# Interface mutations in a nanobody against CheD

The target was the probable chemoreceptor glutamine deamidase CheD from a Spirochaetota bacterium.

Target sequence: MIRVFDATIKQPVVILVPGEYFAAENQVLSTIVGSCFVVCLYDSIKKIGGMGHCLLPVLSSLQMKKEDIFNYNINFMEHIIGQMVKLGADRKNFIVKVFGGTGSSYNQKYTTDFISEYCKNENMSLDAIDIGGNYRRKLYFFCDTGKVHRYLVEANDSVSEFIKMEKEFIDKVLTDKVQYGNVILFE

Starting nanobody, numbered sequentially: DVQLVESGGGSVQAGGSLRLSCAASGRTDGILLMAWFRQAPGKEREFVVAIIISTSRTSYADSVKGRFTISVDNAKDTVYLQMNSLKPEDTAVYYCAALVFDLDTGILKDYWGLGTQVTVSS

A model of the two together, with the target as the first chain:
């Protein structure tokens, strides 16, 4: 992750790429997302935020065992939460917002079902879902307030690099699962 | 969009061999993996084999291990399924499939061919 001055909002930001997560106080976290999903967690009492890029989409009829994607996504959520708790956050205060999922309604449904079930089981408030469409999203998450500013972005060189990083991250996860034996990649 | 066209199906006696091909065309630069599935009459479609295009790593169904071999051409847009020691239970329509990440939009989607018939007689 990289710390830069963002010319759009005229503030310092921490940029997360696919596969990264970070928890902070009084910082702005930023990323660009395509078909993967970004989760923003906020403790409104302690004023601690956490952002993670990338929850993985479900690969329709070709997908790995849904258990493997599901377990990856749970583990990713728990890593973000773990960093927030180290800063003093309390899970009972968490508000959850989700963004991304460019493309098919199937990926939108999976993400909605996963996040809703996760939040229900963990007694967390699901406050916003902004997923789907045929556009990419640039996000700014203000860890002091829990606000997320979302911009719809057109393709350009920097957006295309983020989209390539999403592909590379998905390919890595698929490759690691093949390495662990006789797992049927798509059942 | 990606299109997949299977070929090489046919009839063979038990113990024989066939080689299936699946050619991908269109926006193939985002293909992550390719796979073969099969469906016998009255049965659900079942996984046969997959290959990760970037690494050539493979995963085989137990029922075909040691008899079937998947490979990919140098251009990484065509996969082959070498089927040896064929059995009557291998009789099915064989479908090629691909998991594709669209590098322009970031959309992740699967694509399927129309299938090719393989018949193995006793």

All structures and outcomes were computed from models of the interface, and none was measured.

## L99I/I107L

The L99I/I107L mutant was predicted to bind worse than the starting design, which remained the incumbent. In CDR3, L99 had rested on target L59, and I107 on target T102 and G103. The mutant could not be placed reliably on the target. Both mutations preserved size and hydrophobicity, suggesting that side-chain branching mattered at one or both sites.

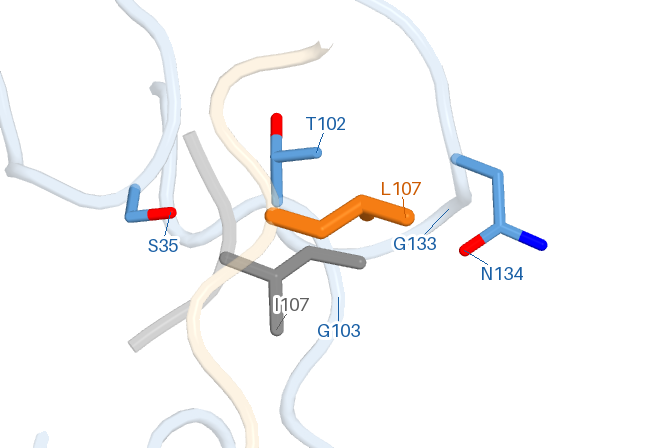
I107L is shown near target T102 and G103, with the old side chain gray, the new one orange and target residues blue. In every panel, a dashed line is a polar contact in that particular model; the text counts only contacts that most of the models share.

## L32W/L103I

When modelled, L32W/L103I bound less strongly than the incumbent. CDR1 residue L32 had lain against target K167 and D171, and CDR3 residue L103 against K167 in the same target helix. No dependable binding mode emerged. Tryptophan may have crowded the helix, although its effect was not separated from that of L103I.

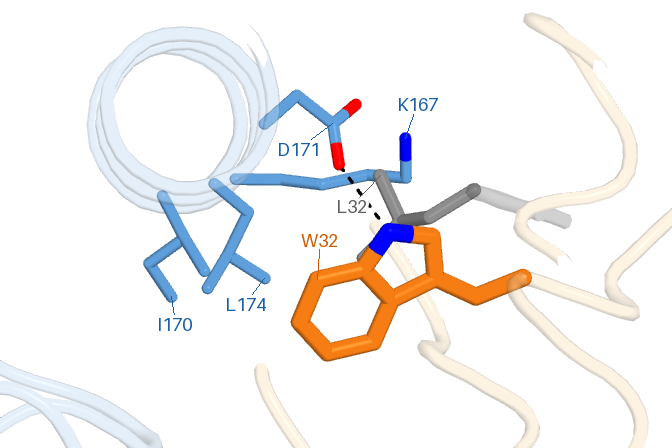
L32W is shown with target K167, I170, D171 and L174.

## I52F/F101D

I52F/F101D was predicted to impair binding. I52 in CDR2 had contacted target L174, while F101 in CDR3 had covered target I163, E166, K167 and I170. The mutant's placement was uncertain. Aspartate plausibly sacrificed the ring's packing and brought negative charge near target E166, and the bulkier F52 may also have contributed.

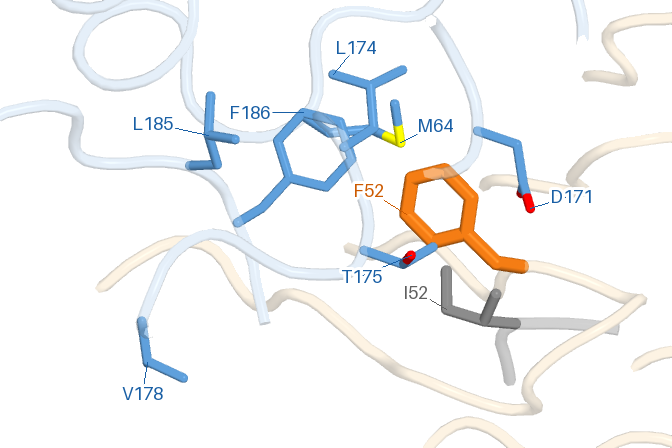
I52F is shown with target D171, L174 and T175.

## L33M/G106Y

The L33M/G106Y mutations reduced predicted affinity. L33 in CDR1 had only grazed target L174, whereas the backbone of G106 in CDR3 had hydrogen-bonded to both the backbone and side chain of target S35. No reliable complex was obtained. Such a close backbone approach may have depended on the small size and flexibility of glycine.

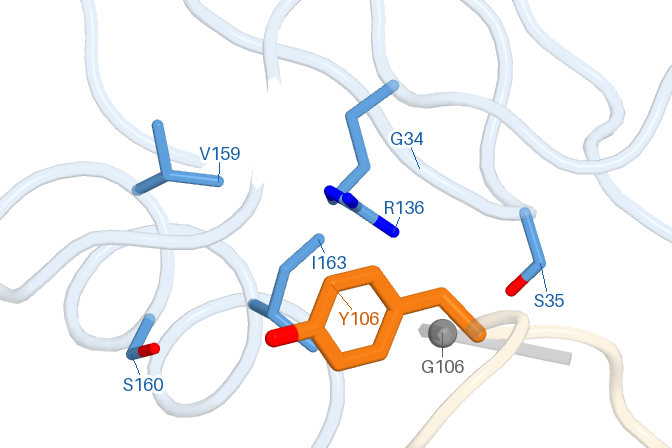
G106Y is overlaid on the earlier design's pose, near target G34, S35, R136 and I163.

## L108S/D110L

L108S/D110L was of interest because it impaired modelled binding. In CDR3, L108 had contacted target L59, and D110 had hydrogen-bonded to target S60 while touching target L62. The mutant had no well-defined position. Reversing the polarity of both residues could have cost a hydrophobic contact and a hydrogen bond on the same target loop.

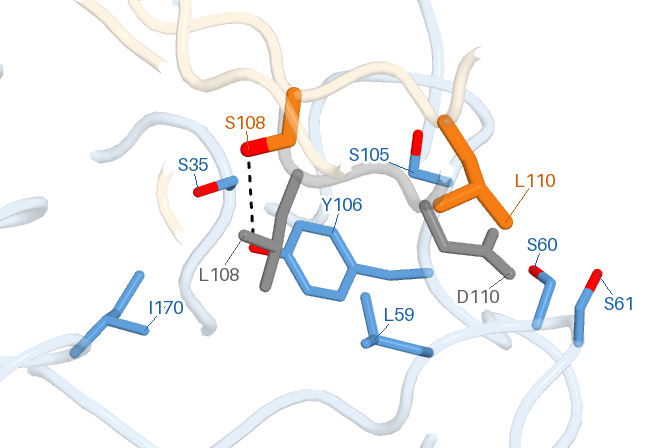
L108S/D110L is shown with target L59, S60 and S61.

## L33D

The L33D mutant was expected to bind worse than the incumbent. L33 had made only marginal contact with target L174, yet the mutant yielded no trustworthy complex. The contacts did not explain this result; one possibility is that leucine supported the nanobody's own loops in a way that a charged residue could not.

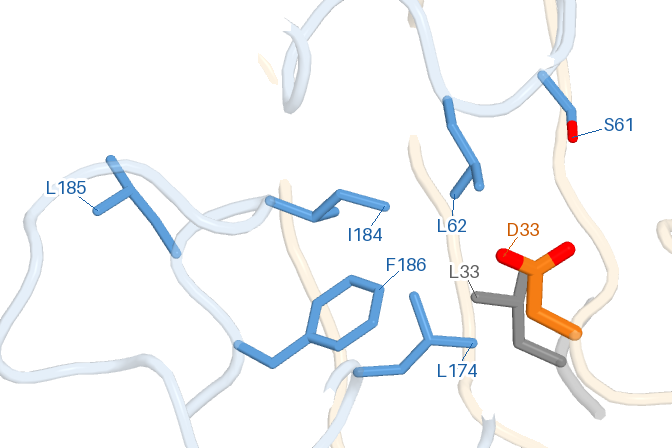
L33D is shown with target S61, L62 and L174.

## I52V/F101Y

In the models, I52V/F101Y bound more strongly than the incumbent and replaced it. V52 kept the contact with target L174. Y101 retained the ring's packing against target I163, E166, K167 and I170 and added a hydrogen bond to E166. A ring bearing a hydroxyl appeared to suit this partly hydrophobic, partly charged helix face, although this mutant could not apportion the gain between its mutations.

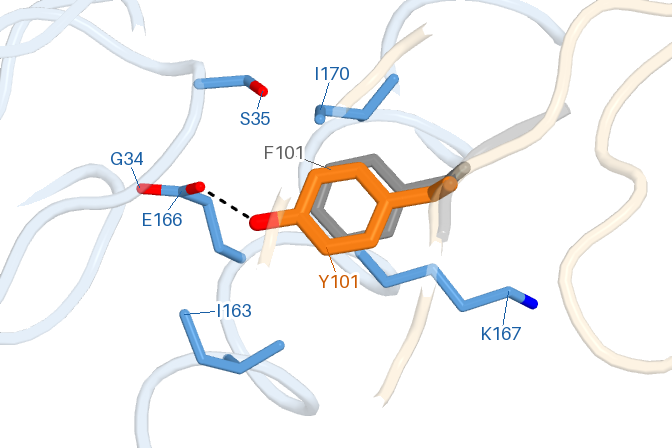
F101Y is shown with target I163, E166, K167 and I170.

## Y101K/G106L

Y101K/G106L was predicted to impair binding severely. The mutations altered both the ring bonded to target E166 and the glycine paired with target S35, and no credible binding mode remained. Lysine probably packed poorly and may have been repelled by target K167, while leucine may have obstructed the close approach to S35.

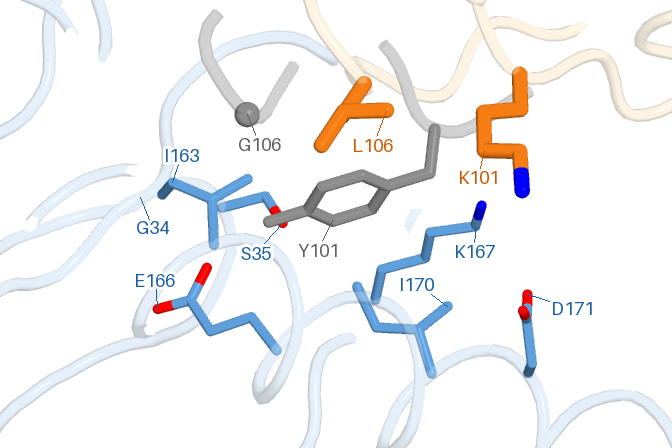
Y101K/G106L is shown with target S35, I163, E166 and K167.

## V52G/D110N

The V52G/D110N mutations greatly reduced computed affinity. V52 had touched target L174, and D110 had lain against target S60 and L62. The mutant's own contacts could not be established. Glycine removed a hydrophobic side chain and asparagine removed a charge, and either loss could have been responsible.

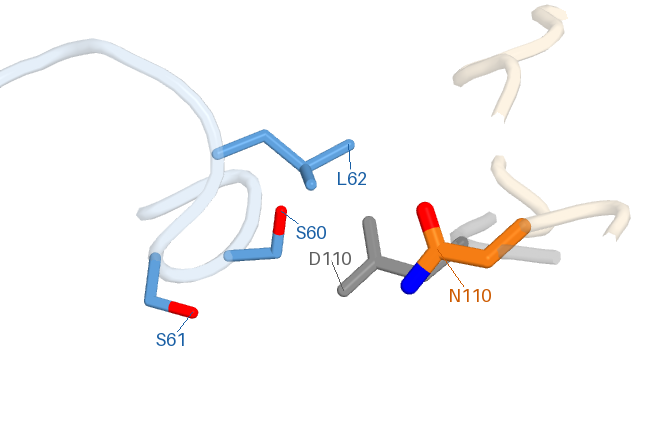
D110N is shown with target S60, S61 and L62.

## T55N

T55N merited attention because it improved predicted binding, and it was carried forward. This CDR2 residue contacted target T175 both before and after mutation, while nearby binder R57 gained a hydrogen bond to the backbone of target L174. The benefit may therefore have been indirect, arising from a small adjustment of the loop.

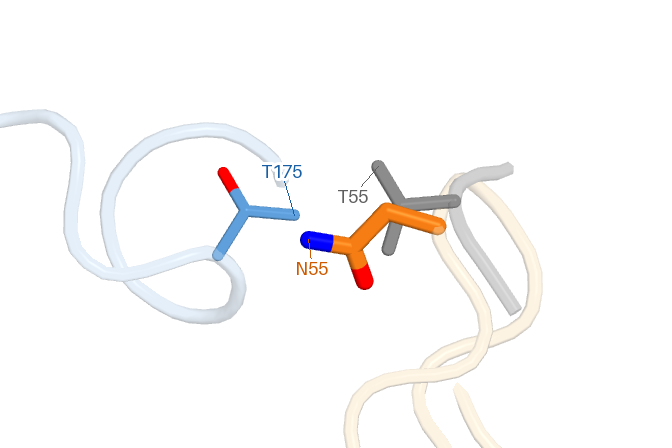
T55N is shown with target T175.

## S54E/D104L

The S54E/D104L mutant was predicted to bind worse than the incumbent. S54 in CDR2 had hydrogen-bonded to target D171; E54 touched target T175 but placed its negative charge close to D171. Binder L32 also lost contact with that aspartate. In CDR3, D104 had brushed target R136, whereas L104 found no consistent partner. Exchanging a hydrogen bond for charge repulsion was the likelier cause, though it was not tested alone.

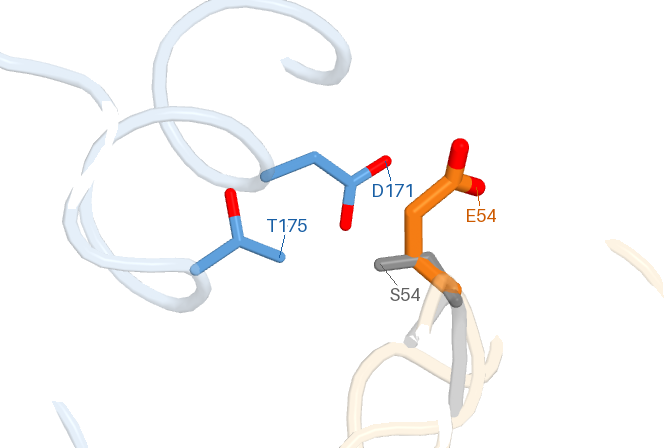
S54E is shown with target D171 and T175.

## A50D/I107G

As modelled, A50D/I107G bound more strongly than the incumbent and succeeded it. A50 in CDR2 had lacked a stable partner, whereas D50 formed a salt bridge with target K65. G107 gave up the isoleucine's packing on target T102 and G103 and only skimmed that surface.

Elsewhere, binder R57 gained contact with target T175, Y101 hydrogen-bonded to the backbone of target I163, and the D104 backbone bonded to target R136. Framework residue F37 lost contact with target L62, and L108 lost a backbone hydrogen bond to target S35. Either charge pairing or a more closely seated CDR3 could have produced the gain.

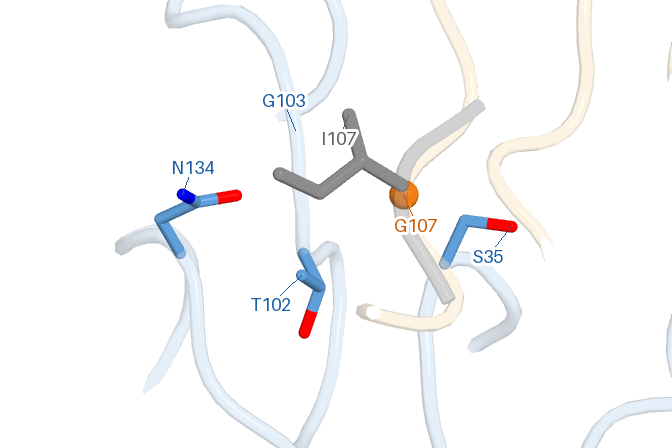
I107G is shown with target S35, T102, G103 and N134.

## D50A/Y101F

D50A/Y101F was computed to impair binding. A50 lost the salt bridge to target K65 and made only glancing contact with target L62 and Q63. F101 still covered the target helix but lacked the hydrogen bonds to E166 and the I163 backbone. Binder F37 regained target L62, while L32 lost target D171. The missing polar interactions probably accounted for the decline.

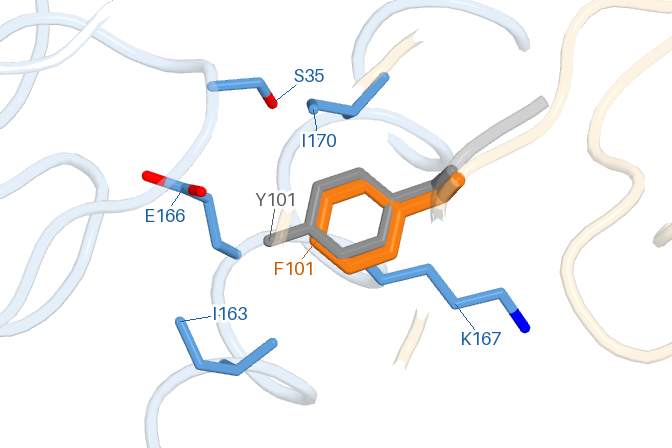
The Y101F mutation of this pair is shown with target I163, E166, K167 and I170.

## Y101F

The Y101F mutation alone reduced predicted affinity. With D50 retained, the same hydrogen bonds to target E166 and I163 disappeared, and the same changes followed at binder F37 and L32. Because the ring's packing persisted, the result pointed to the tyrosine hydroxyl as a contributor in its own right. The separate value of D50 remained unresolved.

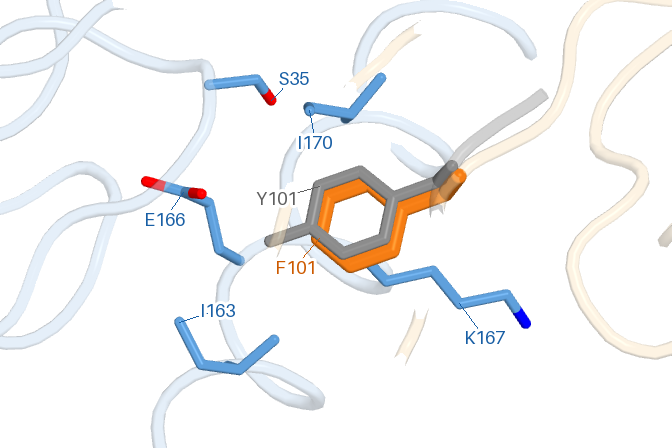
Y101F is shown with target S35, I163, E166, K167 and I170.

## G107H

G107H was of note because it weakened modelled binding. Histidine restored packing against target T102 and G103. However, the hydrogen bonds from Y101 to the target I163 backbone and from the D104 backbone to target R136 were lost, as was the contact of T105 with target N134. Both bonds had appeared in the mutant that introduced G107, suggesting that a bulky side chain here bought local contact at the expense of the rest of CDR3.

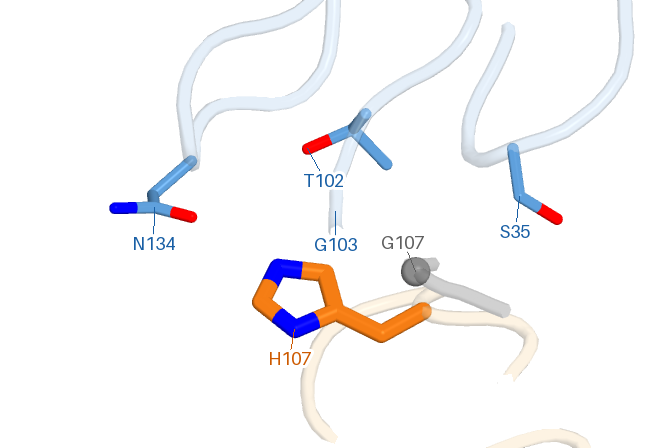
G107H is shown with target T102, G103 and N134.

## V52I/D110E

The V52I/D110E mutant was expected to bind worse than the incumbent. I52 reached target T175 as well as L174, but binder R57 lost its own contact with T175. D110 had nestled against target L59 and S61, hydrogen-bonding to the S60 and S61 backbones and the S61 side chain. E110 bonded only to target S60 and the S61 backbone. The longer acid may have fitted this loop less closely, although V52I could have shared responsibility.

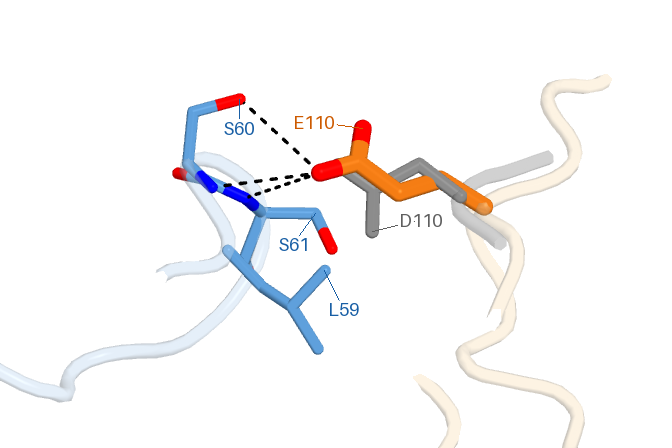
D110E is shown with target L59, S60 and S61.

## D102L/D110S

In the models, D102L/D110S bound far less strongly than the incumbent. D102 in CDR3 had scarcely reached target I163, and L102 made no persistent contact. S110 lost the network with target L59, S60 and S61 and instead met target F186 as the nanobody shifted. Binder R57 lost target T175, and Y101 lost its bond to the target I163 backbone. Removal of the D110 anchor was a plausible cause, but a structural role for D102 was not excluded.

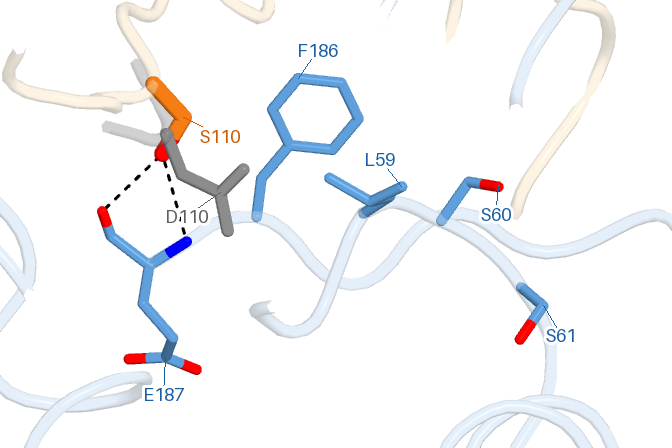
D110S is shown with target L59, S60, S61 and F186.

## G106L

G106L was predicted to impair binding severely. Leucine lay against target R136 and I163, but the glycine's backbone hydrogen bonds to target S35 were gone. The bonds from Y101 to target I163 and from D104 to target R136 also disappeared, along with the L32 contact with target D171. New contacts from L108 to target P57 and I170, and from D110 to target S60, did not compensate. This single mutation supported the inference that added bulk at position 106 disrupted backbone pairing with target S35.

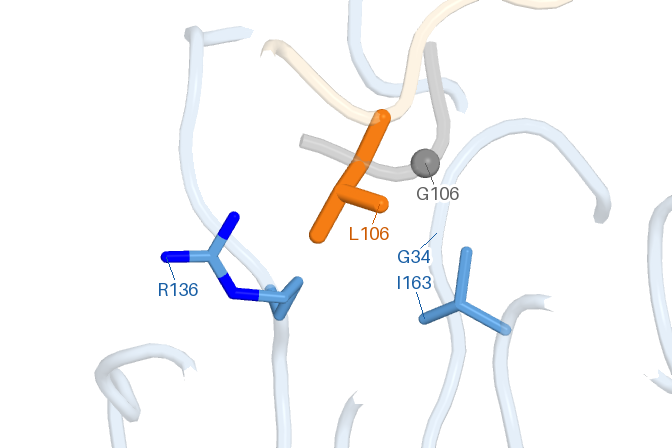
G106L is shown with target G34, R136 and I163.

## Final design

The last incumbent carried A50D/I52V/T55N/F101Y/I107G and was the best design overall. It was predicted to bind far better than the starting nanobody, and its interface was modelled with confidence.

Final sequence: DVQLVESGGGSVQAGGSLRLSCAASGRTDGILLMAWFRQAPGKEREFVVDIVISNSRTSYADSVKGRFTISVDNAKDTVYLQMNSLKPEDTAVYYCAALVYDLDTGGLKDYWGLGTQVTVSS

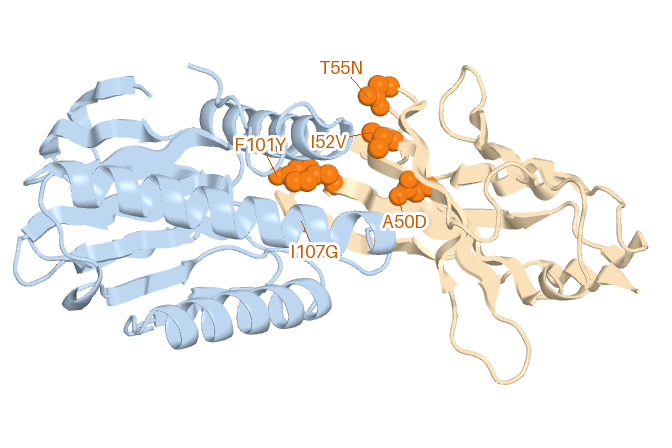
The final complex is shown with the target pale blue, the nanobody pale orange and side chains that differ from the start as orange spheres.

## What the predictions favored

The clearest preferences lay in CDR3. The predictions favored tyrosine at 101, which combined packing and hydrogen bonding on the target helix from I163 to I170. They favored glycine at 106 for backbone pairing with target S35, and glycine at 107, apparently to let the loop settle. Aspartate at 110 engaged the target loop from L59 to S61, and every mutant that replaced it fared worse, although each carried a second mutation.

In CDR2, the favored combination was an acid at 50 facing target K65, a compact hydrophobic residue at 52 against target L174, a neutral hydrogen-bond donor at 54 beside target D171, and asparagine at 55 against target T175. Of these positions, only 55 was tested alone. Binder leucines 32 and 103 supplied packing around target K167, and leucines 99 and 108 did so at target L59.

The predictions argued against bulk at 106 or 107, loss of the hydroxyl at 101, aspartate at 33 and, less directly, negative charge near target D171. Extra side-chain packing in CDR3 was a poor exchange when it cost the loop its backbone hydrogen bonds to the target.